The target was the CRISPR type III-B/RAMP module-associated protein Cmr5 from Pseudomonadota.

Target sequence: MATLEQQRAQDAWNKCAHYTKEHVNLAKGLPALIMNSGLMQVLAFCHEKGGANEKVAEDLRTWLSQRFNSVLKDPGFESMMESLMKTQSADYQAITAEAFAWLRWMRQMAAARVN

Starting antibody Fv, with VH and VL each numbered sequentially: VH: QVQLQESGAELVRPGASVKLSCKASGYTFTFFAMNWVKQRPGQGLEWIGNILIMLDMTNYNQKFKDKATLTVDKSSNTAYIQLSSPTSEDSAVYYCTRLDYDRRYWGQGTTLTVSA VL: DIQLTQSPALMSASPGEKVTMTCSASSSVYYIYWYQQKPRSSPKPWIYLTSKLASGVPARFSGSGSGTSYSLTISSMEAEDAATYYCQQHDGNTRTFGGGTKLELK

Modelled complex:
Amino acid sequence: MATLEQQRAQDAWNKCAHYTKEHVNLAKGLPALIMNSGLMQVLAFCHEKGGANEKVAEDLRTWLSQRFNSVLKDPGFESMMESLMKTQSADYQAITAEAFAWLRWMRQMAAARVN
Amino acid sequence: QVQLQESGAELVRPGASVKLSCKASGYTFTFFAMNWVKQRPGQGLEWIGNILIMLDMTNYNQKFKDKATLTVDKSSNTAYIQLSSPTSEDSAVYYCTRLDYDRRYWGQGTTLTVSA
Amino acid sequence: DIQLTQSPALMSASPGEKVTMTCSASSSVYYIYWYQQKPRSSPKPWIYLTSKLASGVPARFSGSGSGTSYSLTISSMEAEDAATYYCQQHDGNTRTFGGGTKLELK
Repeated sequence: MATLEQQRAQDAWNKCAHYTKEHVNLAKGLPALIMNSGLMQVLAFCHEKGGANEKVAEDLRTWLSQRFNSVLKDPGFESMMESLMKTQSADYQAITAEAFAWLRWMRQMAAARVN
Repeated sequence: QVQLQESGAELVRPGASVKLSCKASGYTFTFFAMNWVKQRPGQGLEWIGNILIMLDMTNYNQKFKDKATLTVDKSSNTAYIQLSSPTSEDSAVYYCTRLDYDRRYWGQGTTLTVSA
Repeated sequence: DIQLTQSPALMSASPGEKVTMTCSASSSVYYIYWYQQKPRSSPKPWIYLTSKLASGVPARFSGSGSGTSYSLTISSMEAEDAATYYCQQHDGNTRTFGGGTKLELK
């Protein structure tokens, strides 16, 4: 069966199929934003900005919901934020680490696919 | 149900500072920006600005940057707009509105009249 | 900031006529949002994400466009459609409304 790294890579490849250079540049910037401001603030920022920001954030939320479906049942913005607000520190840290891991693959896959 | 309840109509003299309020219910207040929109009688909609509540950031339409001040009280789920030195040009309906990516909610509007 | 120009500013249509109004952006935007407003009422969400109808909006309405050029269409005018329609953009840090198109029943 596919390793977690292989699953992350496959998900990023599939989701970036229709990304523009704008999507790629925004995705490249998200890890630094998350490091400085935290996952919830970055998700709220992307949702407020809309457009390509929200598309990338929606793809990330969908992956996180899939990976942590017992804690993050619904990838919708409001539902995800409510779930994250209630998440215990250890789970929140694990979810954030997963976001970084997925975004590393998104950067690589999007660079290979979008030029 | 999402509800935005605005304060009642105001009649003020020119120059008297005024503060209008918008109480939100039915959702988590800090998750979404609150926007303010001005509409003069018989005129179109003008976006004044917003406050991104979780990030504590404000964005203003340049036209209103020296006129309006946007604040919130998180403990009461209330957004405010303060208008400095009102003139007859500020007589309008003021709406608070939640302008999401895919969902939009409007208050009922507050009529401000600046007397001569 | 992105400017939105709506055309025409005022139009009339008889019942059953097809109505099309436009919203032009000064630079490319991702989506356009439309509102219907009747006198003494707050604006009502009408079309979101360029083409999706808000809850309760009749199927005779449609939205389309991309880049800098967008439109709202009513396939067959009805009396209740007489209102002012505003477009709005939601890119970046600002929100801009168009000047509105007032649609009157002829």

Every structure and outcome here reflects a computational prediction of the interface rather than a laboratory measurement.

## Variant 1: VH 31 and 101, VL 95

VH F31Y, VH Y101F and VL R95Y gave a large predicted loss against the starting design, the first baseline. VH F31 had rested on target M81, E82 and M85, and VH Y101 on target G50 and E54. VL R95 had held target E48 through a salt bridge and a hydrogen bond to its backbone. Tyrosine cannot supply that positive charge, a plausible cost, but the variant could not be placed reliably.

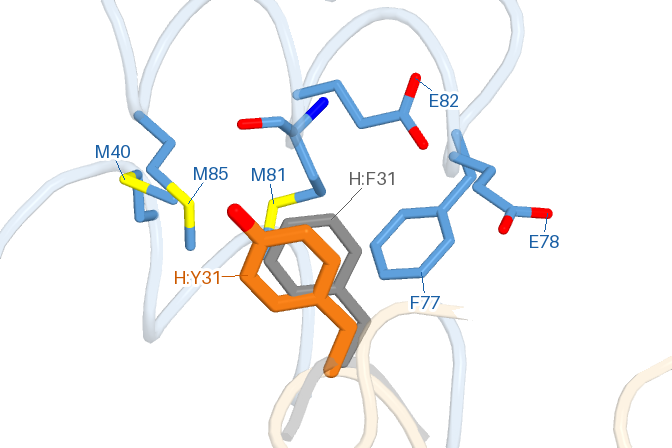
VH F31Y is overlaid on the baseline pose, old side chain gray and new orange, with target M40, F77, E78, M81, E82 and M85 in blue. Each close-up shows one of several predicted models, with close polar atoms joined by dashes; the text counts only contacts that most of the models share.

## Variant 2: VH 52, VL 92 and 95

A large predicted loss followed VH L52G, VL G92N and VL R95I. VH L52 and VL R95 had both engaged target E48, while VL G92 had grazed target K49. The new binding geometry was uncertain, but removing both packing and charge may have left that glutamate poorly accommodated.

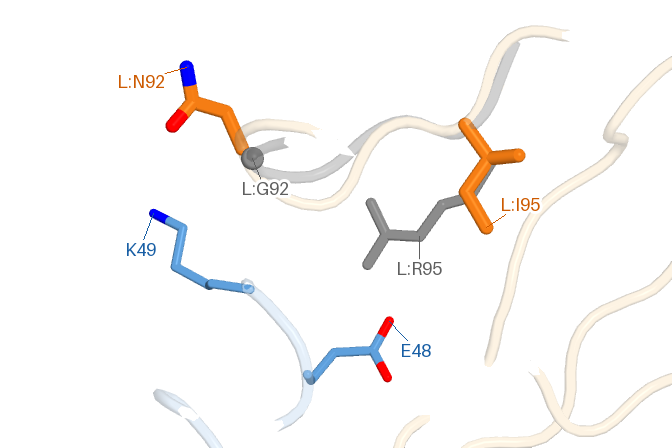
VL G92N and R95I are overlaid on the baseline pose beside target E48 and K49.

## Variant 3: VH 33 and 52, VL 30

VH A33L, VH L52D and VL Y30W produced a large predicted loss, with no dependable placement. VH A33 and L52 had flanked target E48, which a larger leucine could crowd and an aspartate repel. VL Y30 had lain against target G51 and A52, where tryptophan may have fitted poorly.

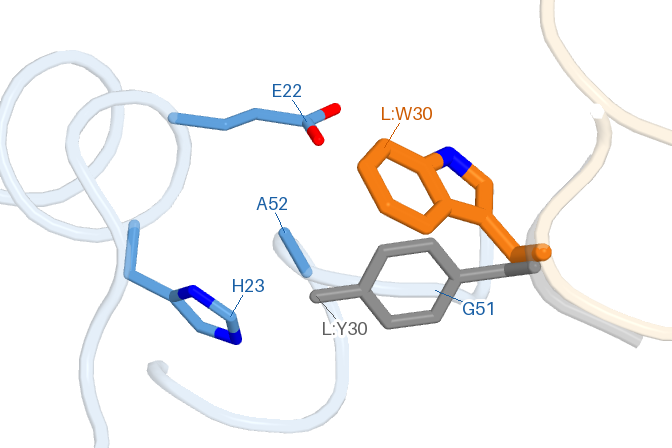
VL Y30W is superimposed on the baseline pose near target E22, H23, G51 and A52.

## Variant 4: VH 27, VL 30

Pairing VH Y27A with VL Y30D brought a large predicted loss and left the interface unresolved. VH Y27 had only brushed target E78, though it may have supported its own loop. Aspartate at VL 30 removed the ring that had covered target G51 and A52.

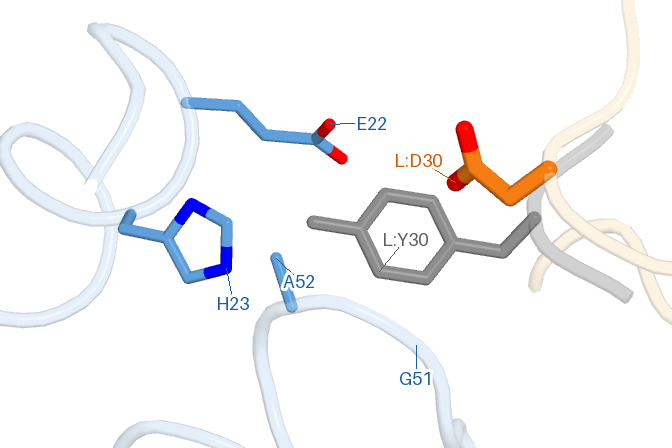
VL Y30D is laid onto the baseline pose beside target E22, H23, G51 and A52.

## Variant 5: VH 101, VL 30

With VH Y101Q and VL Y30I, the predicted loss was large. The two tyrosines had together covered target G50, G51, A52 and E54. Flat rings can lie closely against the exposed backbone of a glycine-rich turn, perhaps better than these replacements could, although no trustworthy pose emerged to check this.

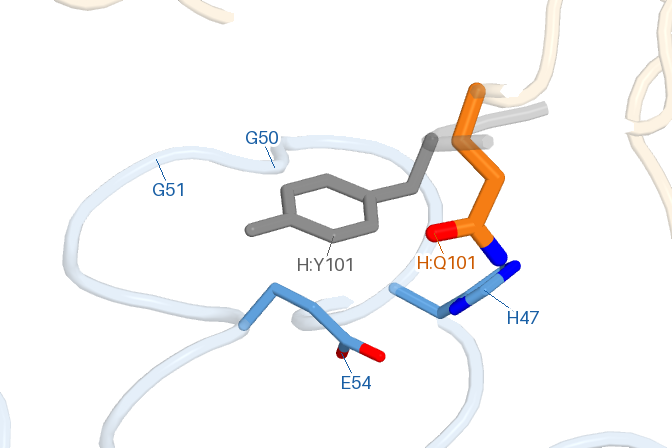
VH Y101Q is overlaid on the baseline pose with target H47, G50, G51 and E54.

## Variant 6: VH 28 and 55

VH T28V and VH L55T led to a predicted loss. VH 28 remained marginal, keeping only a light touch on target M85. VH L55 had packed against target F45, whereas threonine merely grazed target Q41, and VH M54 also lost target M40. Reduced hydrophobic packing was a likely cause.

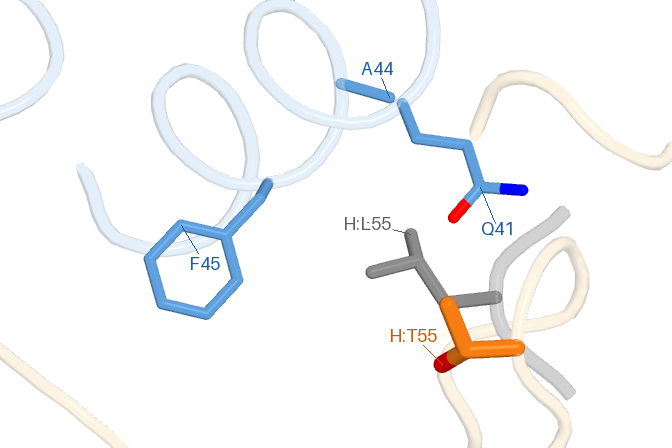
VH L55T is shown with target Q41, A44 and F45.

## Variant 7: VH 32, VL 31

VH F32H and VL Y31D yielded a predicted gain and became part of the baseline. Histidine preserved ring packing on target F77 and E78 while adding a hydrogen bond to the latter. VL 31 had no stable contact before or after. Elsewhere, VH M57 met target F45, VH R98 formed a salt bridge with target E78, and the VL G92 backbone hydrogen-bonded to target K49. Neither replacement could be credited alone.

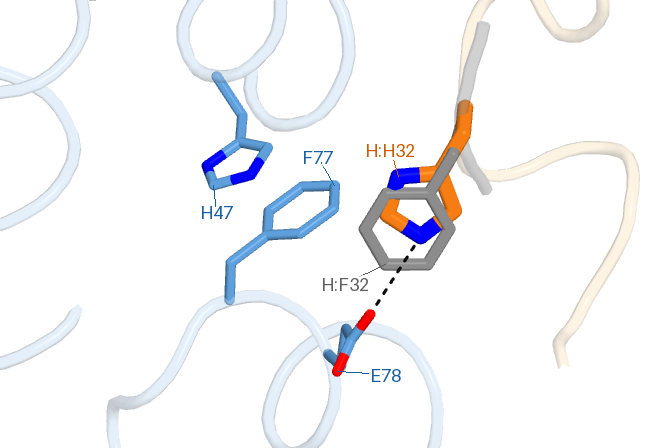
VH F32H appears beside target H47, F77 and E78.

## Variant 8: VH 52, VL 30 and 92

Combining VH L52N, VL Y30N and VL G92Q caused a large predicted loss. In the baseline, these positions had contacted target E48, G51 and K49, respectively. No reliable complex emerged. The asparagines offered less packing surface, and glutamine may have disturbed a backbone shape that glycine allowed.

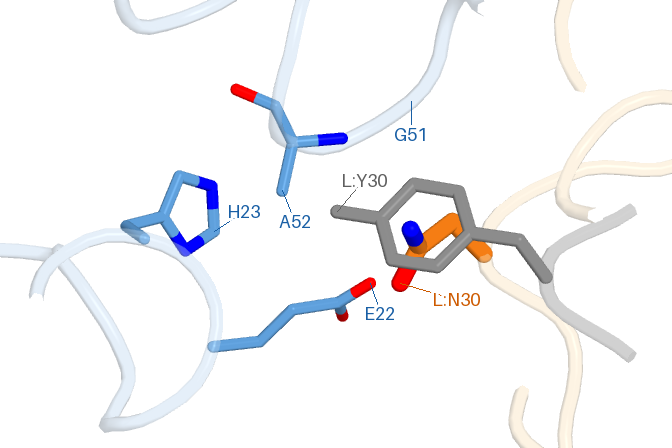
VL Y30N is drawn with target E22, H23, G51 and A52.

## Variant 9: VH 54 and 57, VL 30

VH M54H, VH M57R and VL Y30N resulted in a large predicted loss and an uncertain pose. VH M54 had nestled against target M40, Q41 and M81, and VH M57 against target F45. Polar or charged side chains probably suited this largely hydrophobic patch poorly, but the ring at VL 30 was removed too.

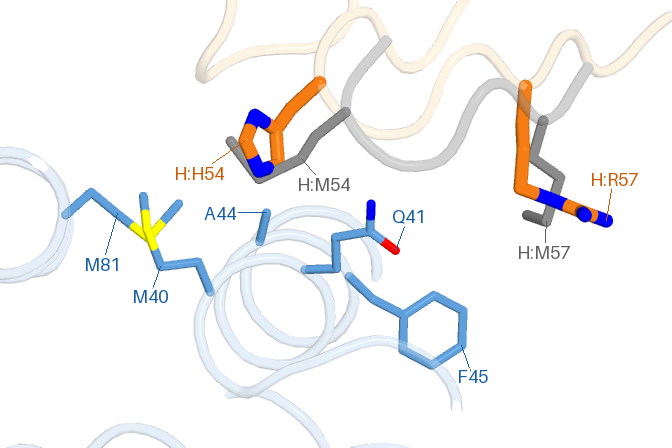
VH M54H and M57R are shown with target M40, Q41, A44, F45 and M81.

## Variant 10: VH 54 and 102

The outcome of VH M54I with VH D102Y was a predicted loss. Isoleucine contacted target Q41 and A44 but gave up both target methionines. Tyrosine packed against target H47 and E54, where aspartate had only skimmed the histidine. VH L55 gained target Q41, while VH R98 lost its salt bridge. The forfeited contacts may have outweighed the new ones.

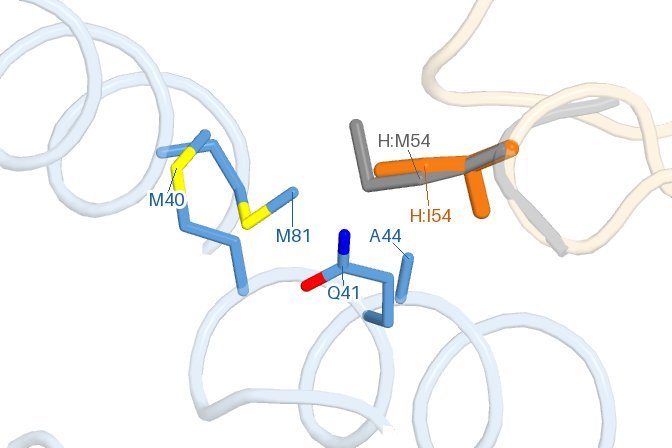
VH M54I appears with target M40, Q41, A44 and M81.

## Variant 11: VH 32 and 102, VL 93

A predicted gain came from VH H32F, VH D102Y and VL N93D, all carried forward. Restoring VH F32 kept its packing but removed the hydrogen bond to target E78. VH Y102 lay against target H47 and E54, this time also hydrogen-bonding to the glutamate. The negative charge of VL D93 turned a hydrogen bond with target K49 into a salt bridge, and VL Y30 gained a hydrogen bond to target E22. Together these apparently more than offset the losses, which included the VH R98 salt bridge and VL G92 hydrogen bond.

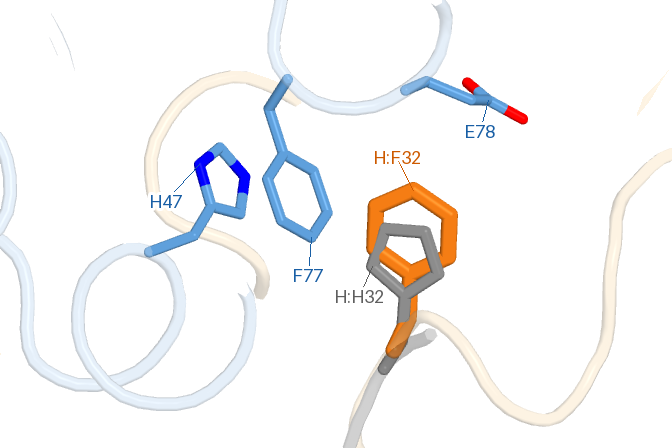
VH H32F is drawn beside target H47, F77 and E78.

## Variant 12: VH 54 and 99

VH M54I and VH L99M left the prediction essentially unchanged. Isoleucine kept target M40 and Q41 but lost M81, and VH 99 still scarcely reached target E48. New packing by VH L52, L55 and D100 may have compensated. The baseline stayed.

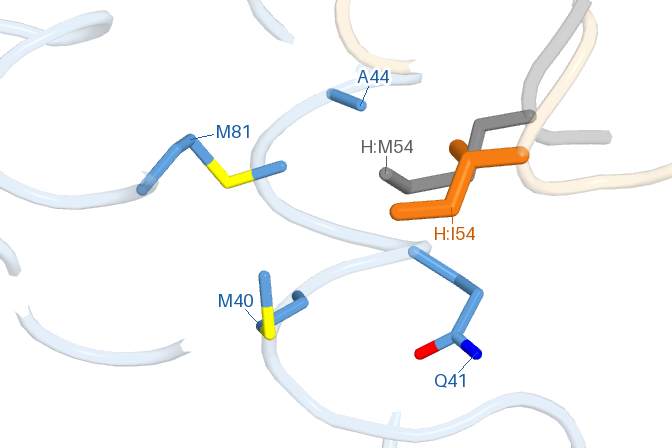
VH M54I is shown among target M40, Q41, A44 and M81.

## Variant 13: VH 32 and 58

VH F32Y and VH T58I were predicted to be about neutral and were not kept. Tyrosine retained target F77 but lost E78, while VH 58 made no lasting contact. Extra packing by VH F31, L52 and L55 perhaps balanced the loss of VH Y101's contact with target E54 and VL R95's hydrogen bond to the target E48 backbone.

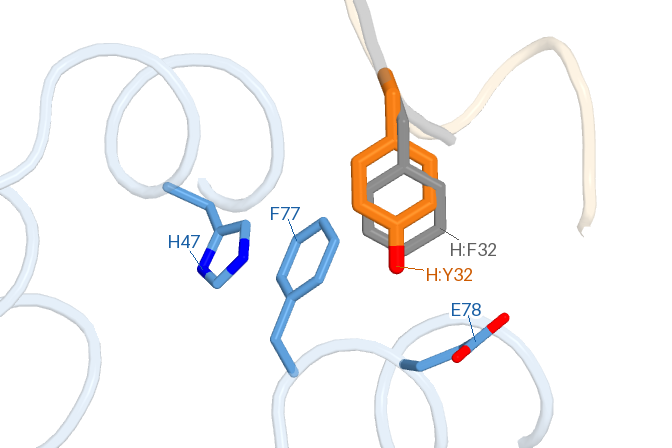
VH F32Y appears with target H47, F77 and E78.

## Variant 14: VL 30 and 90

VL Y30V with VL H90T incurred a large predicted loss. Valine kept target G51 but lost A52 and both the packing and hydrogen bond with target E22. Threonine gave up histidine's hydrogen bond to the target E48 backbone and only brushed target K49. Both replacements probably lacked the necessary reach.

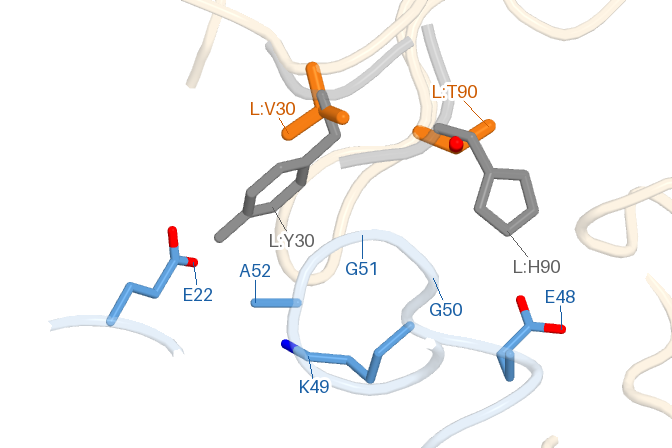
VL Y30V and H90T are shown with target E22, E48, K49, G50, G51 and A52.

## Variant 15: VH 54, VL 92

For VH M54Q and VL G92N, a large loss was predicted. Glutamine traded target M40, Q41 and M81 for A44 alone, although VH L55 picked up target Q41. Since glutamine resembles methionine in size, polarity was a likely problem. VL 92 still only grazed target K49, but losing glycine's flexibility could also have mattered.

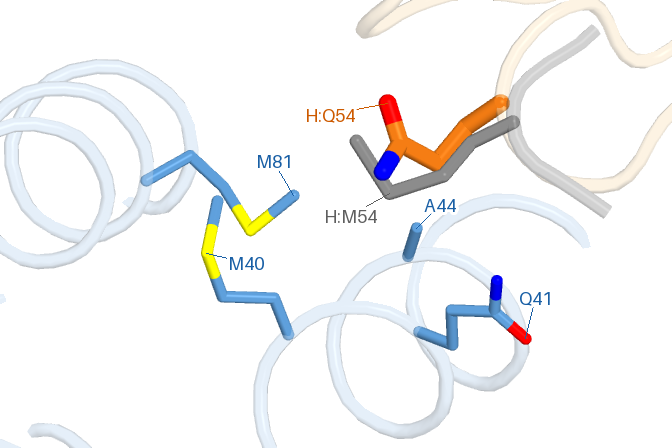
VH M54Q is drawn with target M40, Q41, A44 and M81.

## Variant 16: VH 53, 54 and 58

VH I53P, VH M54I and VH T58I delivered a predicted gain and were kept. Neither VH 53 nor VH 58 steadily touched the target, and VH I54 retained target M40 and Q41 without M81. VH F31 added target M40 and F77, VH L55 added target Q41, and VH L52 left target E48. Proline may have stiffened the loop favorably, but no variant isolated it.

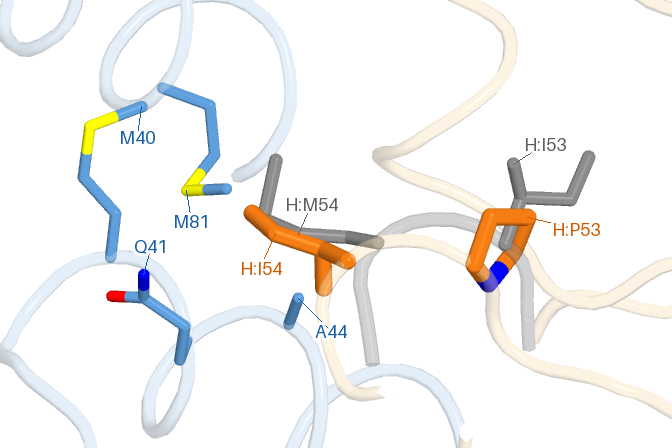
VH M54I and I53P appear beside target M40, Q41, A44 and M81.

## The resulting design

Variant 16 was the best overall, a large predicted gain over the start, with a confidently modelled interface. It carried VH I53P, M54I, T58I and D102Y, plus VL Y31D and N93D.

Final sequence: VH: QVQLQESGAELVRPGASVKLSCKASGYTFTFFAMNWVKQRPGQGLEWIGNILPILDMINYNQKFKDKATLTVDKSSNTAYIQLSSPTSEDSAVYYCTRLDYYRRYWGQGTTLTVSA VL: DIQLTQSPALMSASPGEKVTMTCSASSSVYDIYWYQQKPRSSPKPWIYLTSKLASGVPARFSGSGSGTSYSLTISSMEAEDAATYYCQQHDGDTRTFGGGTKLELK

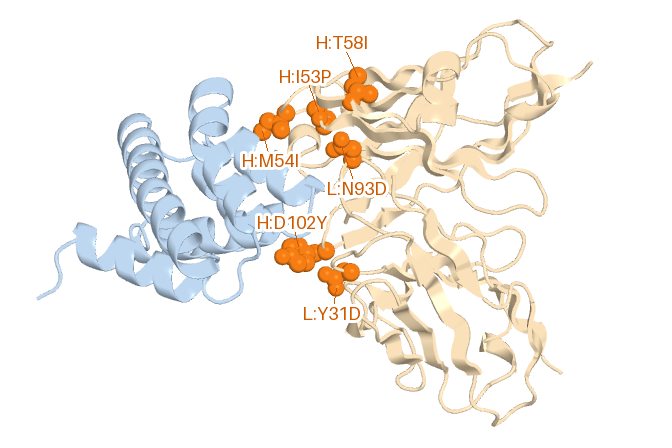
The final complex shows the target in pale blue, the binder in pale orange and side chains that differ from the start as orange spheres.

## What the predictions favored

The predictions favored hydrophobic side chains at VH 31, 54, 55 and 57 over target M40, F45, F77, M81 and M85, with a ring at VH 32. Target E48 was best served by small VH A33, hydrogen-bonding VH N50 and VL H90, and positive VL R95, while acidic VL D93 complemented target K49. Tyrosines at VL 30, VH 101 and VH 102 covered the target's G50–G51 turn and neighboring helices.

Although replacements were always tested in combination, the predictions argued against polar residues on the hydrophobic patch, removing the charge at VL 95, and replacing VL Y30, VL G92, VH L52 or VH Y101.